Designing a minibinder against an E. coli ParE-like toxin

The target is a ParE-like toxin domain-containing protein from Escherichia coli.

Target sequence: MNLTPELILPRHIPPARICARAREYLTAWAWGELRASCIQPHRRLVIRITPRWRLLSRDSGQRWHLMTHETYNTARRKK

Starting minibinder: SNEEFIELSDEAMAEGGPSDGFGVVETAIEYIESGKLSKELLAVLISYFKQMIIMYEENDEPISDEKAAQYPELIELGKVLLPIAKEIAAQ

The two are predicted to dock like this:
Amino acid sequence: MNLTPELILPRHIPPARICARAREYLTAWAWGELRASCIQPHRRLVIRITPRWRLLSRDSGQRWHLMTHETYNTARRKK
Amino acid sequence: SNEEFIELSDEAMAEGGPSDGFGVVETAIEYIESGKLSKELLAVLISYFKQMIIMYEENDEPISDEKAAQYPELIELGKVLLPIAKEIAAQ
């Protein structure tokens, strides 16, 4: 699959090093070099970049929202 | 089952702390000793251990004193289990 994932930044822009790492991880995921977690019950994809930062995709990897752990905990409960 | 362990591992990776990681390690050892590992589960475990090691060792963010005390032991166990899992997968 030649998917080019979209990175969507949060309202409060993260540190530049986190944004760069997010793009690096998404590139590795797109090439099949990094496995994303598949979280029940909705089978959403999650990539954990650091203890505090997550990438969440609700559409099987087309768009990935970069967010903090705290924001992720709220977001994972939404339908 | 292998499917339930995969879900446990994915949840631990995405959302868990060191205590959840020790649960993954304990269950991984049980499956290794019993020979109940599928190729899919091995790939998930290899991914889990690799990503946990990289995430902790490359971390430049503050973490709580509790997590700082627990992560080194978890990572040490992961470094022991990772080559074992890779060896089994190569068979």
């Amino acid at each position: 699959m030649n998917l080019t994932p979209e990175l969507i930044l949060p309202r409060h822009i993260p540190p530049a090093r986190i944004c760069a790492r997010a793009r690096e991880y998404l590139t590795a995921w797109a090439w099949g070099e990094l496995r994303a977690s598949c979280i029940q019950p909705h089978r959403r994809l999650v990539i954990r970049i650091t203890p505090r930062w997550r990438l969440l995709s609700r559409d099987s990897g087309q768009r990935w929202h970069l967010m903090t752990h705290e924001t992720y905990n709220t977001a994972r409960r939404k339908k | 089952s292998n499917e339930e362990f995969i879900e446990l591992s994915d949840e631990a990776m995405a959302e868990g702390g060191p205590s959840d990681g020790f649960g993954v390690v304990e269950t991984a050892i049980e499956y290794i000793e019993s020979g109940k590992l599928s190729k899919e589960l091995l790939a998930v475990l290899i991914s889990y251990f690799k990503q946990m090691i990289i995430m902790y060792e490359e971390n430049d963010e503050p973490i709580s004193d509790e997590k700082a005390a627990q992560y080194p032991e978890l990572i040490e166990l992961g470094k022991v289990l990772l080559p074992i899992a890779k060896e089994i997968a190569a068979q």

Every structure and every change in binding described here is a computed prediction, and none has been measured.

The first design makes the substitution E7->D in the binder's first helix, where the glutamate rests against target Q40. The change is predicted to be helpful. The shorter aspartate only grazes Q40, while farther away binder E61 gains a hydrogen bond to the backbone of target R52 and binder I63 leaves target P51. These shifts do not clearly explain the gain. This design becomes the current lead.

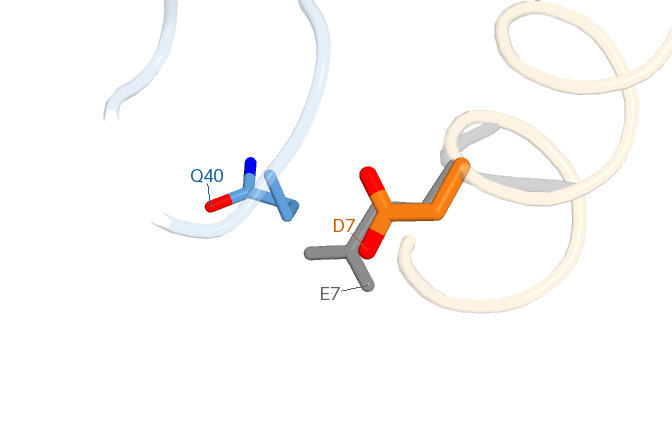
Binder E7->D beside target Q40, with the old side chain in gray, the new one in orange and the target residue in blue. Dashes in these pictures mark polar contacts in a single prediction; the text goes by what most predictions agree on, which may be fewer bonds.

Next comes D10->S in the same helix. Binder D10 forms a salt bridge with target R35, hydrogen bonds to the backbone of target C38, and lies against target S37, which it also bonds through its own backbone. By the score, this design is far inferior. It yields no reliable bound pose, so its contacts cannot be read. Serine lacks the charge and reach of aspartate, and probably cannot engage R35 and C38 together.

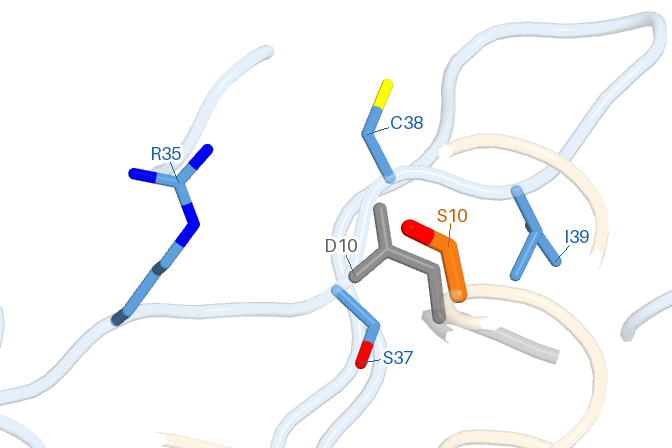
Binder D10->S with target R35, S37, C38 and I39.

Another design pairs E11->K in the first helix with I54->L in the third. The original residues just brush target I39 and Y25, respectively. The pair is predicted to be harmless but brings no gain, so it is not kept. Both replacements remain at the fringe, and binder E61 loses its contact with target T50 and its bond to the R52 backbone. Tolerance of a charge reversal suggests that position 11 has little electrostatic role.

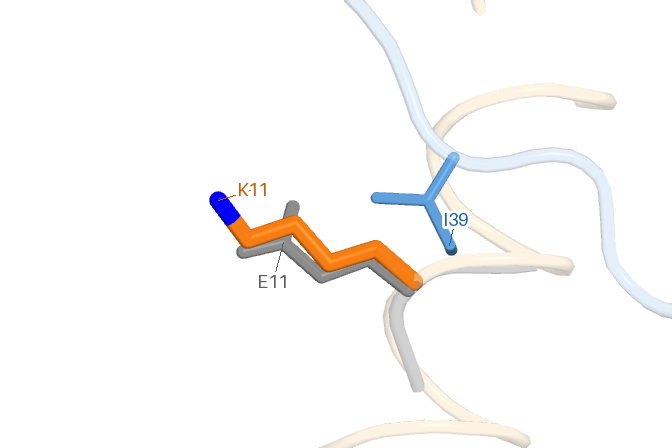
Binder E11->K next to target I39.

E11->T is then combined with E76->A. Binder E11 has only its glancing contact with target I39, and binder E76, in the fourth helix, has no lasting contact with the target. The result is superior by the score, and both substitutions join the current lead. T11 still only skims I39 and A76 stays off the interface. The contacts offer no explanation, and neither substitution can be credited alone.

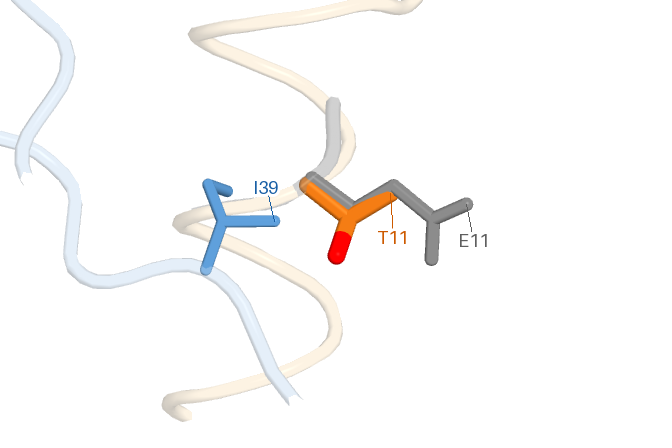
Binder E11->T next to target I39.

At the end of the first helix, E15->Y replaces a glutamate that lies against target Y72 and R76, hydrogen bonding to the former and forming a salt bridge with the latter. This is predicted to be very harmful. The tyrosine keeps both neighbors and the hydrogen bond, and even reaches target I39, but the salt bridge disappears, as does the backbone bond from binder D10 to target S37. Extra aromatic surface seems a poor trade for a negative charge beside R76.

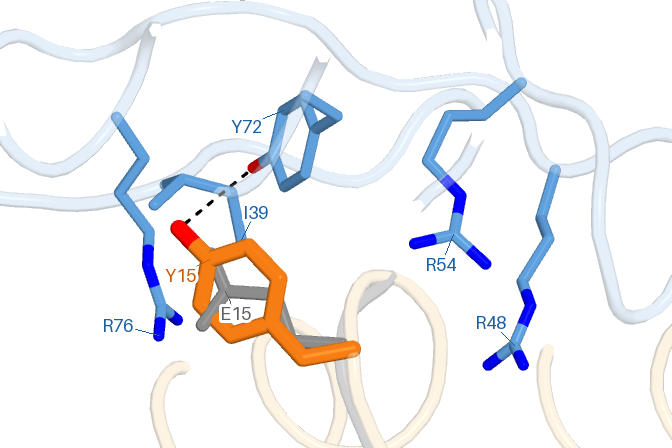
Binder E15->Y among target I39, R48, R54, Y72 and R76.

In the third helix, M55->Q changes a methionine that nestles against target R48, T50 and P51. The design scores as inferior to the current lead. Glutamine bonds to the R48 backbone and touches target R48 and I49, but gives up T50 and P51. Binder Y56 also loses P51, and binder E61 loses its bond to the backbone of target R52. This patch appears to suit a flexible nonpolar side chain better than an amide.

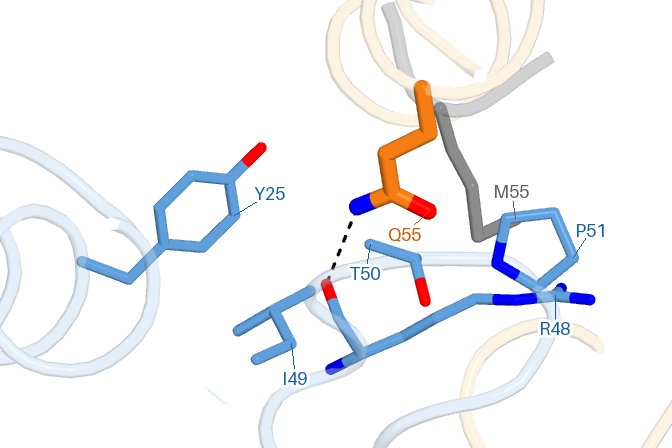
Binder M55->Q with target Y25, R48, I49, T50 and P51.

D10->A and V44->A together alter two neighbors of target R35. Binder D10 supplies the salt bridge, along with its contacts to target S37 and C38, while binder V44 leans on the arginine from the third helix. The combination is predicted to be harmful. A10 keeps the S37 contacts but loses R35 and C38, and A44 hardly reaches R35. Binder E40 forms a new salt bridge with that arginine, which may be why the setback is milder than with D10->S. The effects of the two alanines cannot be separated.

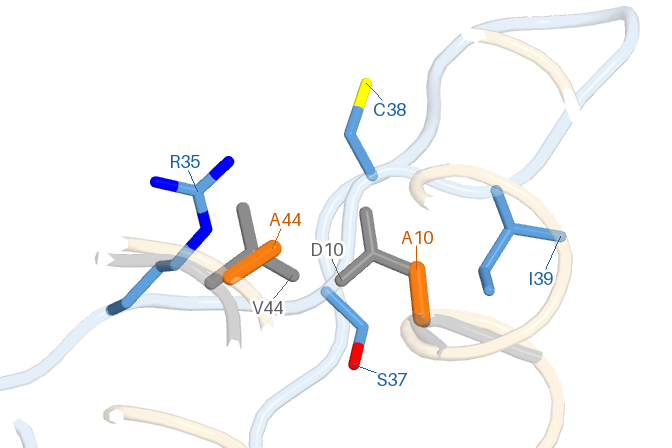
Binder D10->A and V44->A with target R35, S37, C38 and I39.

The substitution P72->A falls in the binder's fourth helix, at a proline with no persistent target contact. It is predicted to be helpful and is carried into the current lead. A72 also stays clear of the target, but binder loop residue D60 trades its salt bridge with target R17 for hydrogen bonds to target T50 and W53, settling against T50. Binder D10 loses its backbone bond to target S37, and binder M13 no longer rests on target R48. Alanine suits a helix better than proline, so it may act indirectly by changing how the preceding loop sits.

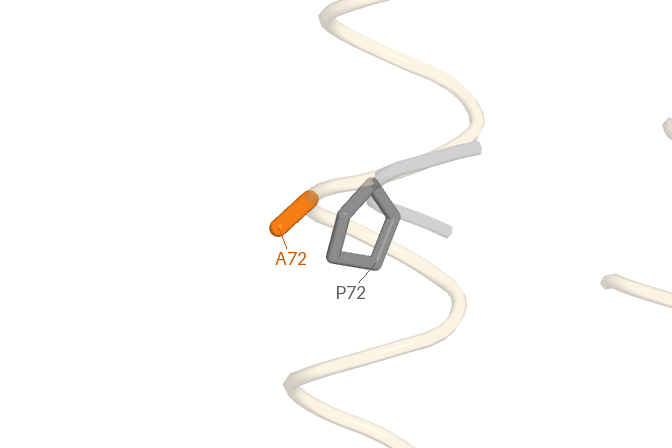
Binder P72->A, with no target residue near enough to draw.

Back in the first helix, M13->N replaces a residue whose backbone hydrogen bonds to target R48. The score places this design far below the current lead. Asparagine keeps that bond and adds one to target S37, while binder D60 abandons target T50 and W53 for R17. The local contacts do not account for so large a drop. One possibility is that asparagine, a polar residue and a poor helix former, unsettles this part of the binder.

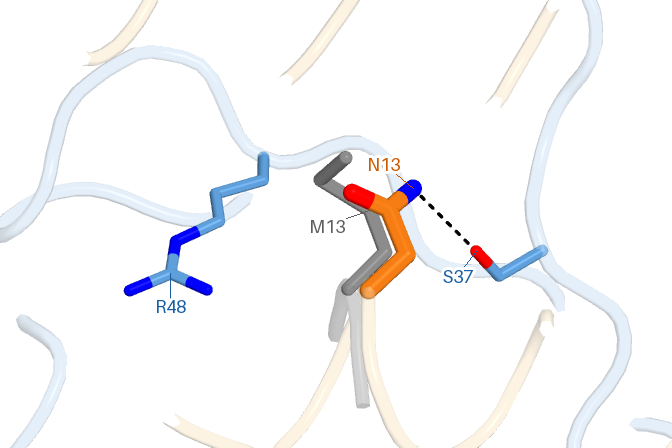
Binder M13->N with target S37 and R48.

E58->Q removes the charge from a third-helix glutamate that forms a salt bridge with target R21. The predicted effect is harmful. Glutamine still touches R21, but without the ionic pairing. Binder Y56 loses target P51, binder D60 shifts from target T50 toward R17, and binder D10 regains its backbone bond to target S37. Since the two side chains are nearly the same size, the missing charge is the likely cause.

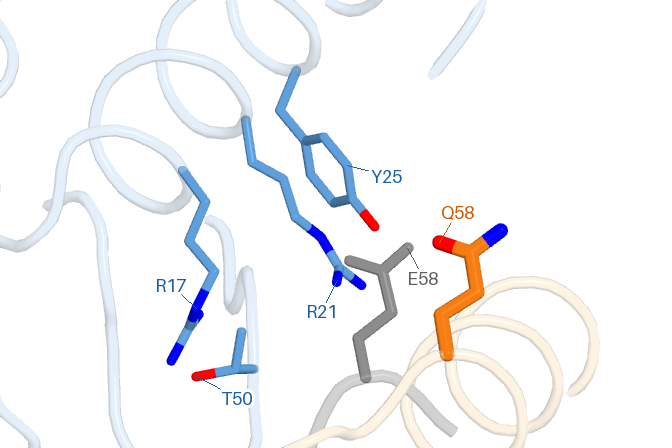
Binder E58->Q with target R17, R21, Y25 and T50.

In the binder's second helix, T27->E changes a threonine that makes no regular contact with the target. This design is inferior by the score. The glutamate finds no target partner either, so the interface does not explain the result. The cost may lie within the binder's own fold.

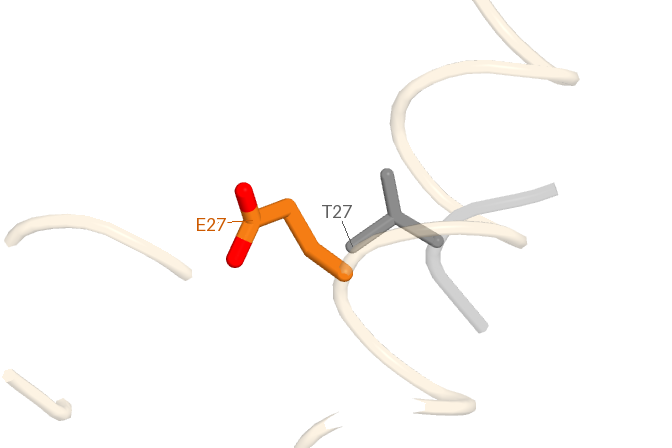
Binder T27->E, with no target residue close enough to show.

A12->N and E61->D are tried together. Binder A12, in the first helix, lightly grazes target R48, and binder E61, in the loop after the third helix, lies along target R52 and forms a salt bridge with it. The pair is predicted to be very harmful. No dependable pose emerges from which to read new contacts. A shorter acid may struggle to reach R52, and asparagine may weaken the helix, but this design cannot tell those effects apart.

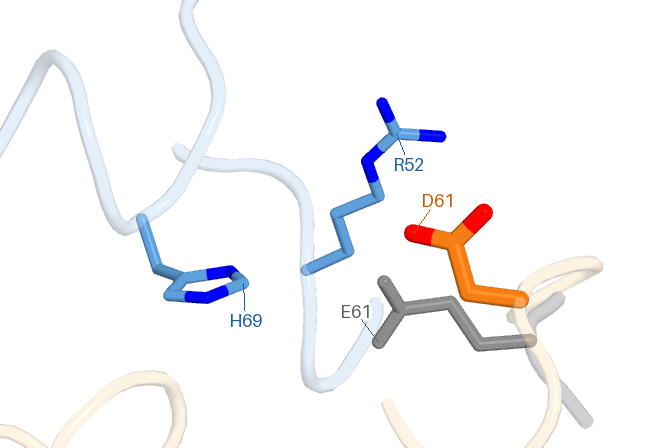
Binder E61->D with target R52 and H69, shown with the variant laid onto the current lead's pose.

Another design joins E58->Q with E61->D, changing the binder's salt-bridge partners for target R21 and R52. It comes out far inferior by the score. Both new residues touch their arginines, but neither forms a salt bridge. The surrounding contacts shift much as they do with E58->Q alone, and binder M13 returns to lie against target R48. The larger drop suggests that E61->D adds a cost of its own, so length appears to matter at position 61 even when the charge is kept.

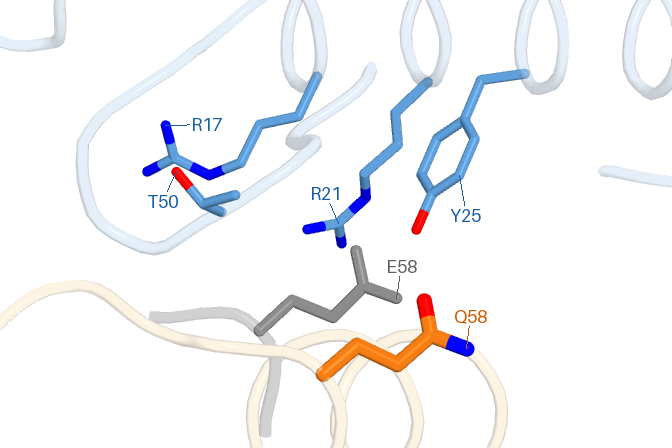
Binder E58->Q from the paired design, with target R17, R21, Y25 and T50.

M55->Q now returns on a lead that carries A72, with the methionine again resting against target R48, T50 and P51. This time it is predicted to be very harmful. Glutamine hydrogen bonds to both the side chain and the backbone of R48 and touches target I49, but again leaves T50 and P51. Binder Y56 and D60 lose their holds on P51 and T50, respectively. Added contacts from the first helix to target S37, R48 and H69 apparently cannot make up for uncovering this patch.

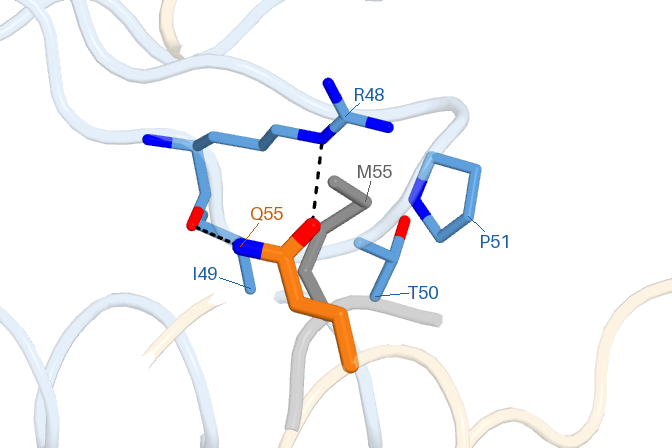
Binder M55->Q with target R48, I49, T50 and P51.

A14->V enlarges a first-helix alanine that tucks against target I39 and V46 and bonds through its backbone to target R54. The design is far inferior by the score. Valine keeps these contacts and adds target S37. Among other shifts, binder Q51 gains target L34, while binder Y56 and D60 lose target P51 and T50. The branched side chain may be too bulky for this snug site, nudging the binder out of position, and it is also less suited to a helix.

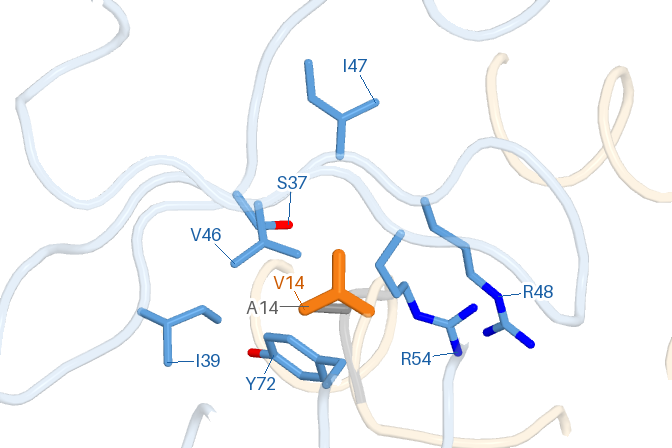
Binder A14->V among target S37, I39, V46, I47, R48, R54 and Y72.

D7->N swaps an acid for its amide at a binder position that only skims target Q40. The substitution is predicted to be harmful. Asparagine makes the same faint contact, so the contacts give no reason for the loss. A negative charge here may help through longer-range attraction to the arginine-rich site, although that would not explain why aspartate outperforms glutamate.

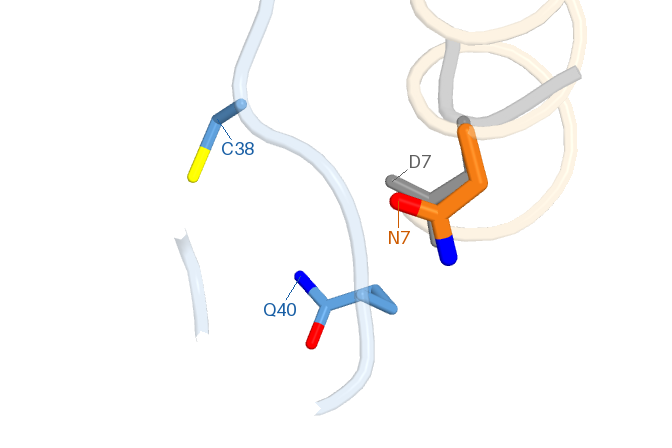
Binder D7->N with target C38 and Q40.

The best design overall carries E7->D, E11->T, E76->A and P72->A. It is far superior to the starting design by the score, and its interface is predicted with confidence.

Final sequence: SNEEFIDLSDTAMAEGGPSDGFGVVETAIEYIESGKLSKELLAVLISYFKQMIIMYEENDEPISDEKAAQYAELIALGKVLLPIAKEIAAQ

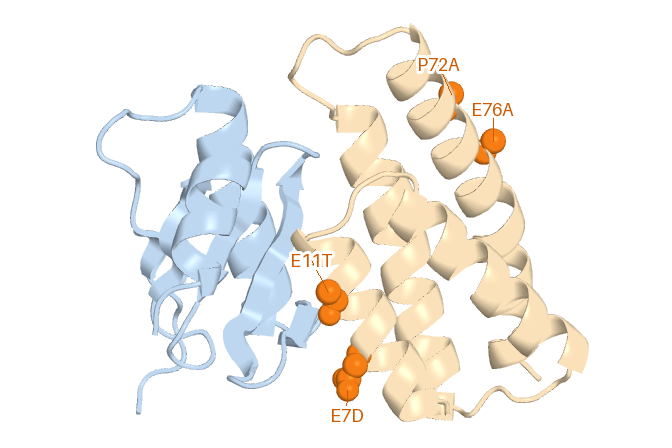
The final complex, with the target in pale blue, the binder in pale orange and the side chains that differ from the start as orange spheres.

The predictions favor a binder that meets this target's arginines with well-placed acids. Binder D10 pairs with target R35, E15 with R76, E58 with R21 and E61 with R52, where the full length of glutamate seems to be needed. Among these charges, they favor a small alanine at binder position 14 against target I39 and V46, and a nonpolar methionine at 55 across target R48, T50 and P51. Methionine is also preferred to asparagine at 13.

In the modelled interface, the backbones of binder M13 and G16 hold target R48, binder V44, S47 and Q51 surround target R35, and binder Y56, N59 and Y71 gather around target P51. Binder D60 bonds to target T50 and W53, though its importance is not tested directly. Outside this core, the predictions favor aspartate at binder position 7, alanine at 72, and T11 together with A76. They argue against neutralizing the key acids, shortening E61, adding bulk at 14, placing glutamate at 27, or giving up the nonpolar contact at 55 for extra hydrogen bonds.